The target is a bacterial BolA/YrbA family protein.

Target sequence: MAVFKESRSHRSLKDRSSCPVPMSHAALEARLVAAFPDSEIVLTDLVGDNDHWKARIVSPAFKGLPRVRQHQLVNRALADVLGGTLHALALETAAPAE

Starting binder sequence: SRIRRAFRRIRRRAYEVFGEERGDELLRRIRERAEELVREGLEEAAYRALLYILPLLEDVEDPEDKEALKEVAEVAFRLYANLFQ

Predicted structure:
């Protein structure tokens, strides 16, 4: 009769999270602003679902770096959310015009 | 197939910039991840990941950037896999 959910505490954390909460525009923007100060950051919700993002980041941190290194820096800044609350992220990166 | 064509372009550029020995190490990992997605029925995810990787690799001039490319590619395969699951 009784459902033994007392072992339960680990399951209740997972079960209450039937799917991850999508990362909001504000939350994603705040992370990028913190990681890339003095940068132009434009976030686009590609389909309007808070789940498919494009980020355009123009940052002095990218000066002298090939695009692969620029993307590496962004991925590292978002490492704790990539594959979780941040499902899909398309990147456009550049150094500021000289 | 479009996946094989994309991979051949990646292989050609990887050999140009890294040489065969170092290029093969990178290519083995990319092939493994792409084949894994294909086996899971996620061919579109595999293709899109390769199309993301290719222009980044085409911009690489310094062989020392191989590890950055490998790291970025791993993230790409993970994200595209999540997108289609």

All structures and binding changes here are computed predictions, and none has been measured.

## Step 1: Positions 56, 65 and 82

In which direction do three binder mutations push binding: aspartate in place of Leu56, glutamate in place of Asp65 and proline in place of Asn82?

Prediction: Sharply downward, so the starting design remains the parent sequence. Originally, Leu56 rests against target Arg67 and His71, Asp65 forms a salt bridge with target Arg69, and Asn82 hydrogen-bonds to the backbone of target Gly83. The variant cannot be placed reliably on the target. Proline may disrupt the binder's fourth helix, but no single mutation can be blamed.

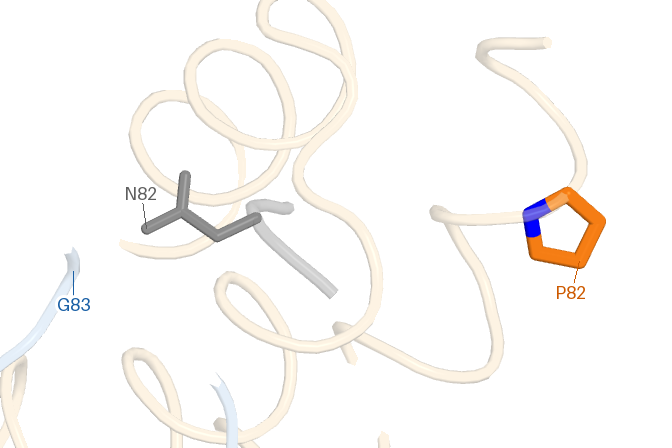
Proline (orange) in place of Asn82 (gray), overlaid on the parent's pose, with target Gly83 (blue). Here and below, any dashes link polar atoms that lie close in one sampled model; only those that persist from model to model count as bonds in the text.

## Step 2: Position 68

True or false: valine in place of binder Ala68 would favor binding.

Prediction: False; binding is about the same, and alanine stays. In the fourth helix, alanine touches target Arg69, while the larger valine also reaches target Val68 and Gln72. There seems to be room for it, though the added contact brings no clear benefit.

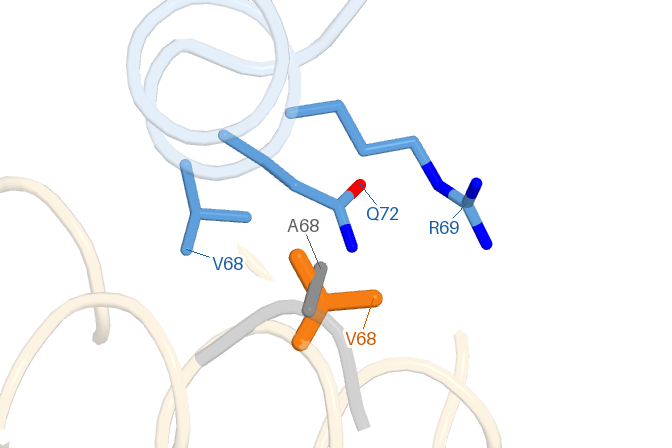
Valine in place of Ala68, with target Val68, Arg69 and Gln72.

## Step 3: Positions 65 and 83

Give a verdict on glutamate in place of binder Asp65 with alanine in place of Leu83: tighter, looser or the same?

Prediction: Much looser, and neither is kept. In the parent, Asp65 pairs with target Arg69 from a loop, and Leu83 lies against target His52. No dependable arrangement emerges for the variant. Glutamate moves the charge outward and alanine removes nonpolar surface, so either could be responsible.

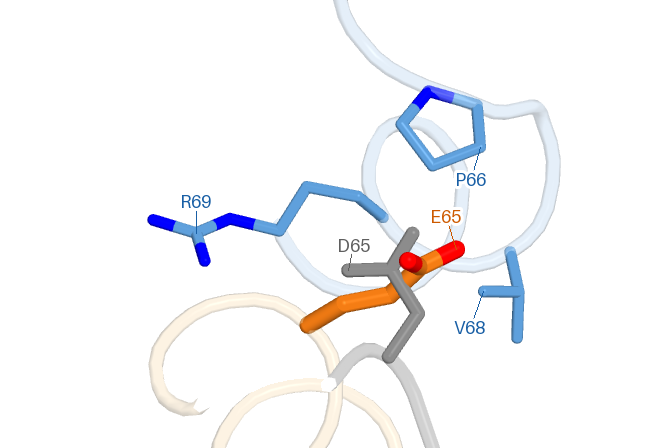
Glutamate in place of Asp65, with target Pro66, Val68 and Arg69.

## Step 4: Position 72

Which way does leucine in place of binder Val72 move binding?

Prediction: Steeply downward, so valine stays. From the fourth helix, it nestles among target Val68, His71 and Gln72. With leucine, the complex has no trustworthy structure. Both side chains are hydrophobic, which suggests a problem of size or shape in a closely fitted spot.

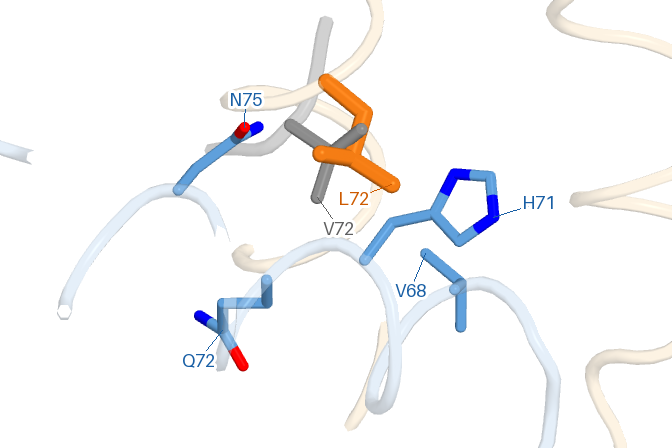
Leucine in place of Val72, with target Val68, His71, Gln72 and Asn75.

## Step 5: Position 59

True or false: relative to the parent sequence, glutamate in place of binder Asp59 would favor binding.

Prediction: True, and the mutation joins the parent sequence. Aspartate, in the third helix, already forms a salt bridge with target Arg67. Glutamate preserves it and also lies against the arginine. Its extra methylene group probably supplies the reach to combine charge pairing with close packing.

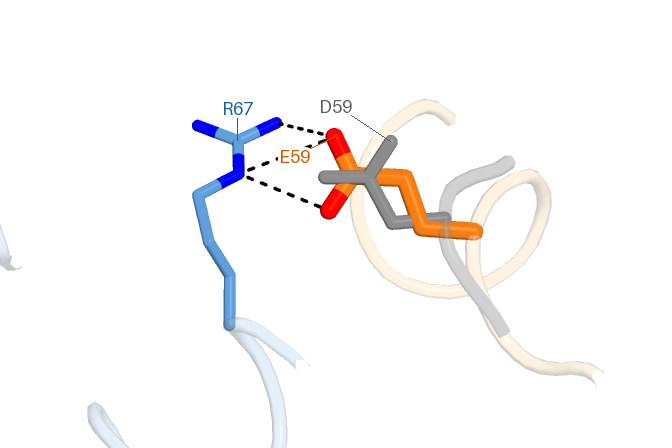
Glutamate in place of Asp59, with target Arg67.

## Step 6: Positions 56 and 60

Is binding tighter, looser or the same with isoleucine in place of both Leu56 and Val60 in the binder?

Prediction: Far looser, and both are dropped. Residue 56 keeps its contact with target Arg67 and adds target Val68, which loop residue 60 touches before and after. Farther away, binder Asn82 loses a backbone hydrogen bond to target His87. The local contacts do not explain so large a decline.

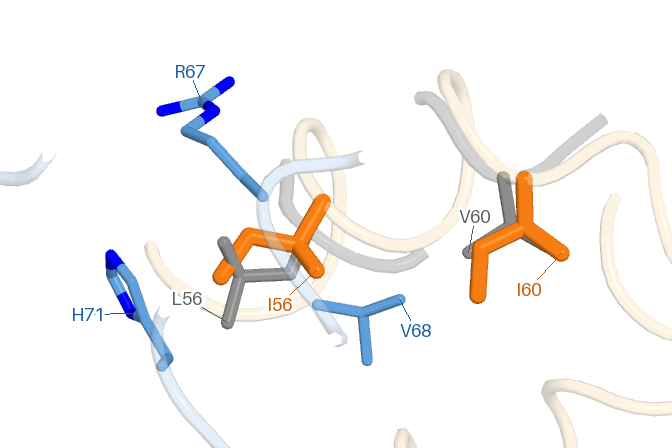
Isoleucine in place of Leu56 and Val60, with target Arg67, Val68 and His71.

## Step 7: Position 68

In which direction does leucine in place of binder Ala68 push binding?

Prediction: Strongly downward, leaving the parent unchanged. Alanine now touches target Arg69 and Gln72, and leucine adds target Val68. However, binder Asp65 loses its packing against Arg69, as does binder Glu71 against Gln72. Since valine is tolerated here, leucine may simply project too far and disturb its neighbors.

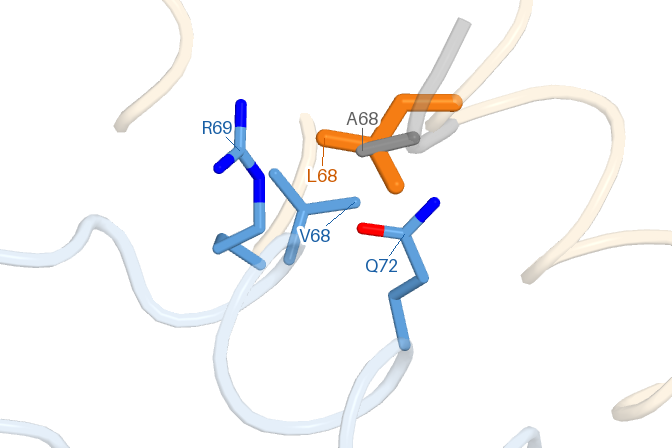
Leucine in place of Ala68, with target Val68, Arg69 and Gln72.

## Step 8: Positions 68, 69 and 79

True or false: the binder would benefit from valine in place of Ala68, valine in place of Leu69 and methionine in place of Leu79.

Prediction: True, and all three are carried forward. Leu79 touches only target Leu82, whereas the flexible methionine extends from the fourth helix to target strand residues Ala88 and Leu89 as well. Binder Val68 adds contact with target Val68, while binder Val69 only grazes it. Binder Asn82 also gains a backbone hydrogen bond to target His52. Methionine is a plausible contributor, but its effect is not isolated.

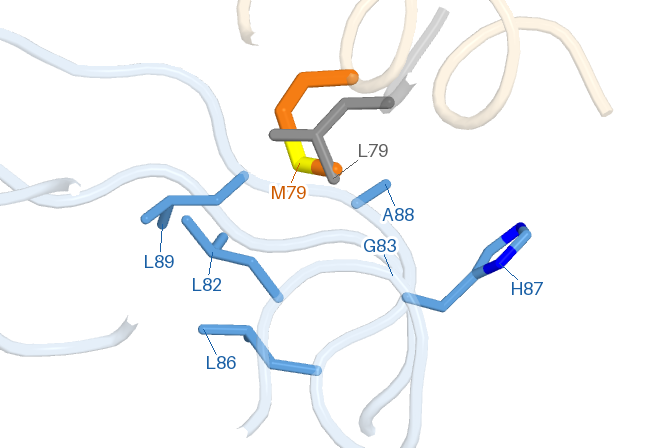
Methionine in place of Leu79, with target Leu82, Gly83, Leu86, His87, Ala88 and Leu89.

## Step 9: Position 75

Give a verdict on alanine in place of binder Val75: tighter, looser or the same?

Prediction: Much looser, so valine remains. It sits in the fourth helix against target Asn75, which alanine scarcely reaches. Binder Asn82 also loses its hydrogen bond to target His52 and its contact with target Ala88. Valine's bulk may help seat this end of the helix.

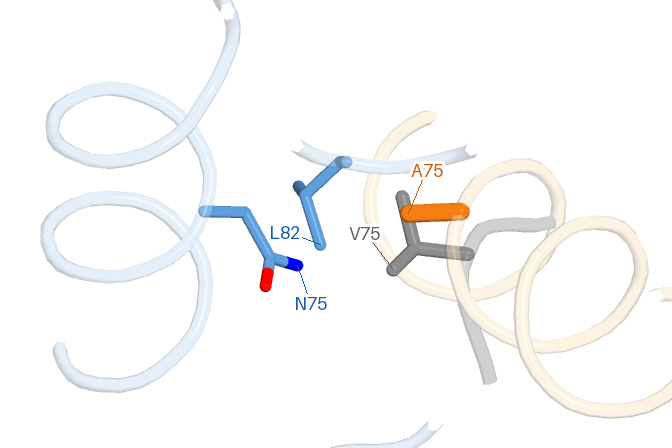
Alanine in place of Val75, with target Asn75 and Leu82.

## Step 10: Position 56

Where does lysine in place of binder Leu56 send binding?

Prediction: Far downward, and leucine is retained. Leucine touches target Arg67, Val68 and His71, while lysine keeps only the latter two. A positive charge is probably unwelcome beside the positive arginine, where a nonpolar side chain can settle without repulsion.

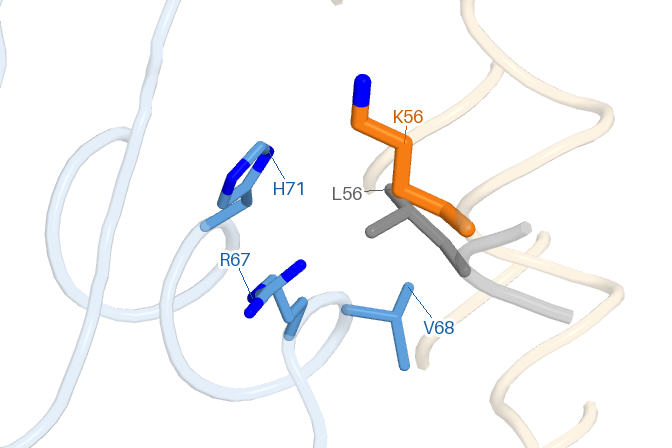
Lysine in place of Leu56, with target Arg67, Val68 and His71.

## Step 11: Position 79

True or false: tyrosine in place of binder Met79 would favor binding.

Prediction: False; it strongly disfavors binding and is discarded. Tyrosine still meets target Ala88 and Leu89 but gives up target Leu82. Binder Asn82 loses its hydrogen bonds to target His52 and His87. The rigid ring may be unable to follow the surface as methionine does.

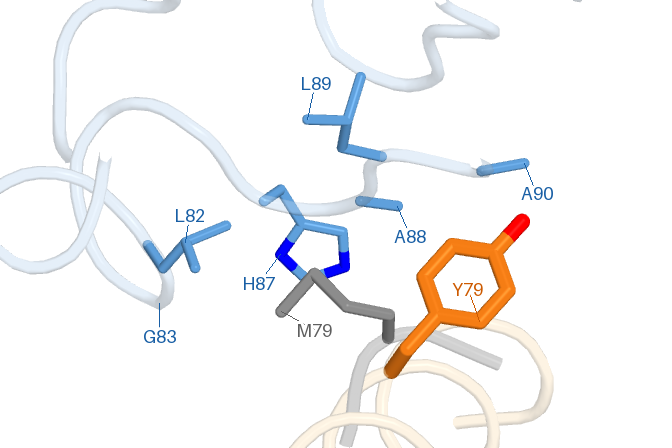
Tyrosine in place of Met79, with target Leu82, Gly83, His87, Ala88, Leu89 and Ala90.

## Step 12: Positions 48 and 66

With glutamine in place of binder Arg48 and phenylalanine in place of Lys66, is binding tighter, looser or the same?

Prediction: Tighter, and both enter the parent sequence. These positions, in the third and fourth helices, make no consistent target contact before or after. Elsewhere, binder Asp65 regains packing against target Arg69, while binder Leu56 leaves target Val68 and binder Leu83 leaves target His52. The contacts offer no clear explanation. Removing positive charges might help beside an arginine-rich site.

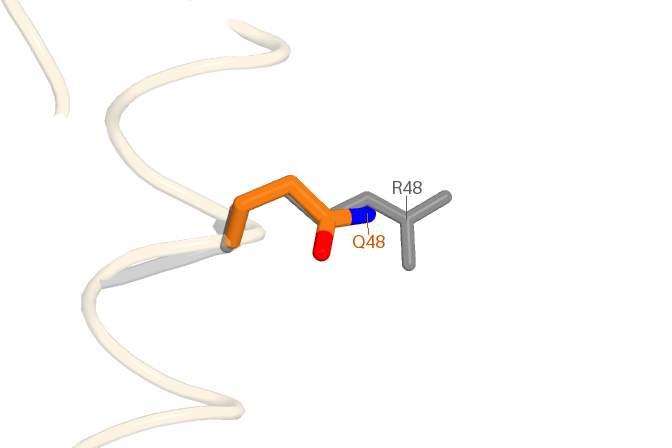
Glutamine in place of Arg48, with no target residue near enough to show.

## Step 13: Position 85

In which direction does leucine in place of binder Gln85 push binding?

Prediction: Nowhere to speak of, so glutamine stays. At the binder's tip, it only brushes target His52 and His87. Leucine does likewise and also grazes target Arg8. This position seems too peripheral for the change in polarity to matter.

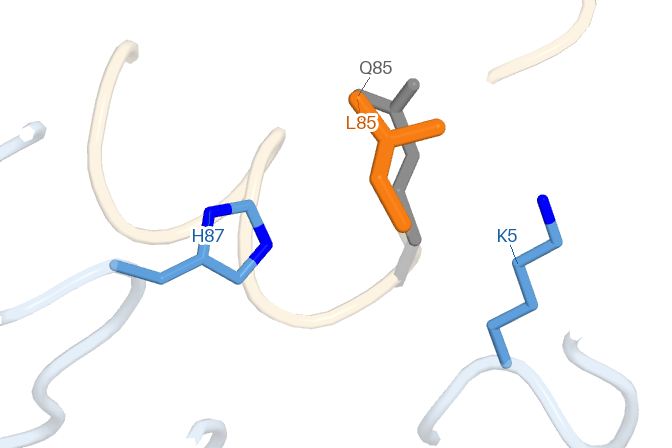
Leucine in place of Gln85, with the parent binder overlaid on the new pose beside target Lys5 and His87.

## Step 14: Positions 68, 75 and 79

True or false: the binder would gain from alanine in place of Val68, leucine in place of Val75 and serine in place of Met79.

Prediction: False; binding weakens greatly, and none is kept. Residues 68 and 75 retain their target partners. The small, polar serine loses target Leu82 and hardly reaches Ala88 and Leu89. That loss of hydrophobic contact is a likely cause, though the other mutations may contribute.

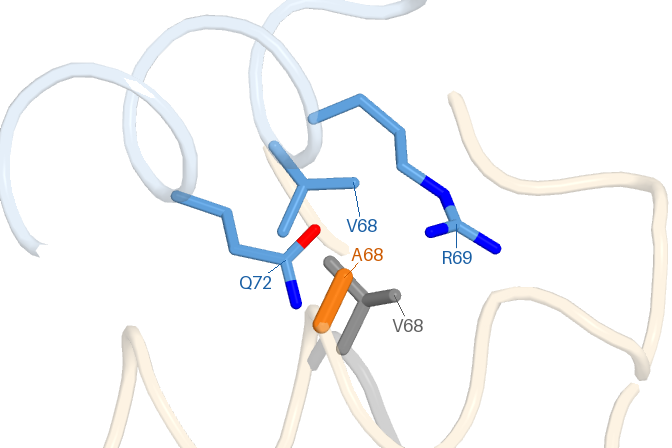
Alanine in place of binder Val68, with target Val68, Arg69 and Gln72.

## Step 15: Positions 51 and 75

Give a verdict on lysine in place of binder Leu51 with glutamine in place of Val75: tighter, looser or the same?

Prediction: Looser, so the parent sequence stands. Residue 51, in the third helix, has no lasting target contact in either form. Glutamine touches target Asn75 as valine does, but binder Met79 trades target Leu82 and Ala88 for Ala90. Either mutation might shift how the fourth helix sits.

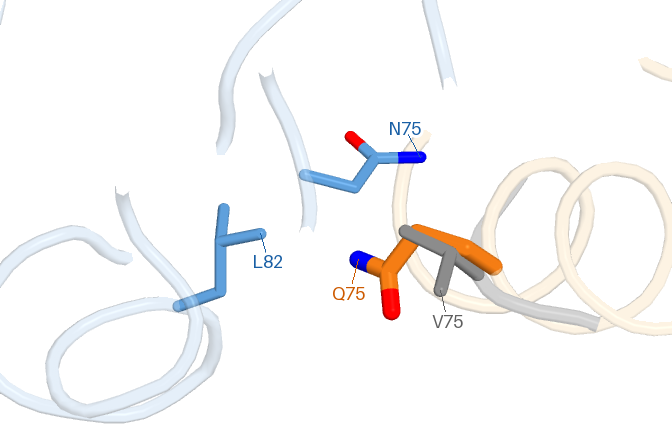
Glutamine in place of Val75, with target Asn75 and Leu82.

## Step 16: Position 79

Which way does phenylalanine in place of binder Met79 move binding?

Prediction: Sharply downward, and methionine stays. The ring keeps target Ala88 and Leu89 and adds Ala90, but loses Leu82. Binder Asn82 forfeits its backbone hydrogen bonds to target His52 and His87, though it gains a different bond to His87. The resemblance to tyrosine suggests that the ring itself fits poorly, with or without a hydroxyl.

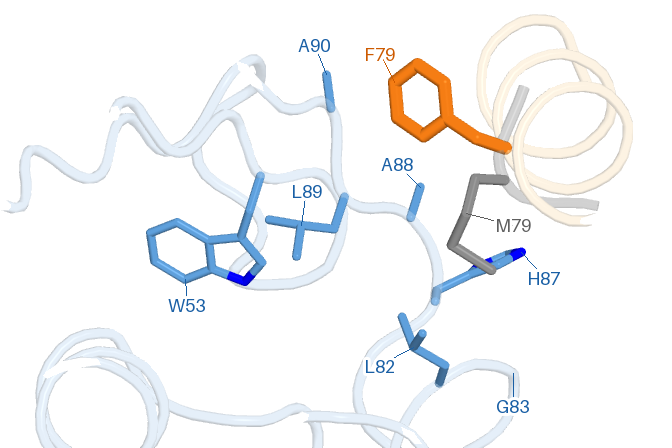
Phenylalanine in place of Met79, with target Trp53, Leu82, Gly83, His87, Ala88, Leu89 and Ala90.

## Step 17: Positions 56, 65 and 80

True or false: phenylalanine in place of binder Leu56, leucine in place of Asp65 and leucine in place of Tyr80 would favor binding.

Prediction: False; together they strongly disfavor it and are dropped. Leu65 cannot form aspartate's salt bridge to target Arg69 and only skims target Pro66. Phe56 adds target Val68 to Arg67 and His71, while binder Glu59 loses packing and a hydrogen bond with Arg67. Residue 80 loses a faint contact with target Ala90. A poorer hold on both arginines may explain the decline.

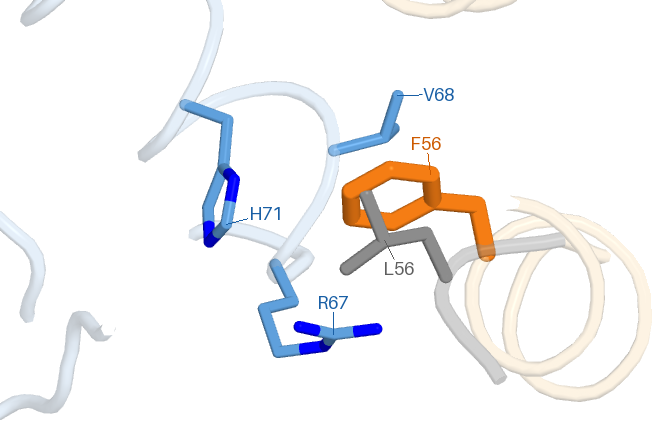
Phenylalanine in place of Leu56, with target Arg67, Val68 and His71.

## What the predictions favor

The best design comes from step 12 and is predicted to bind far better than the start, with a confidently modelled interface. Its mutations give it Gln48, Glu59, Phe66, Val68, Val69 and Met79.

Final binder sequence: SRIRRAFRRIRRRAYEVFGEERGDELLRRIRERAEELVREGLEEAAYQALLYILPLLEEVEDPEDFEVVKEVAEVAFRMYANLFQ

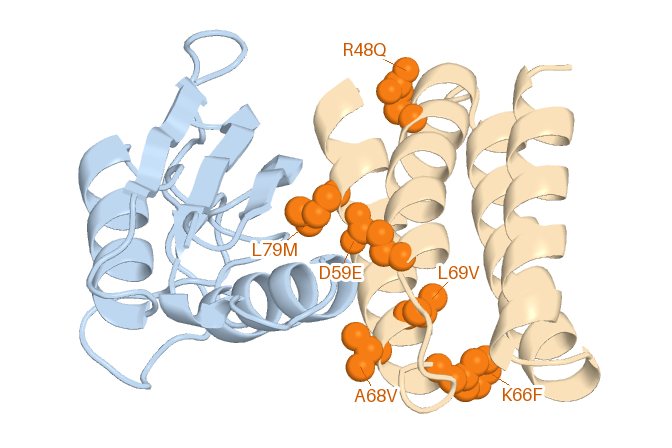
The final complex, with the target pale blue, the binder pale orange and side chains that differ from the start as orange spheres.

The predictions favor a compact nonpolar center flanked by acidic residues. Binder Leu56 and the valines at 60, 68, 69, 72 and 75 cover the target helix from Arg67 to Asn75, and binder Tyr52 hydrogen-bonds to target His71. Binder Glu59, Asp65 and Glu71 pair with target Arg67, Arg69 and Arg76 respectively, with glutamate preferred over aspartate at 59. At the other end, the favored design has a flexible hydrophobic methionine at 79 spanning target Leu82, Ala88 and Leu89. Beside it, binder Asn82 hydrogen-bonds to target His52 and His87, and binder Leu83 rests on target Ala88 and Ala90.

In the binder, the predictions argue against leucine at 68 or 72, alanine at 75, lysine at 56, and tyrosine or phenylalanine at 79. Across this surface, matching side-chain size and shape appears to matter more than adding hydrophobic bulk.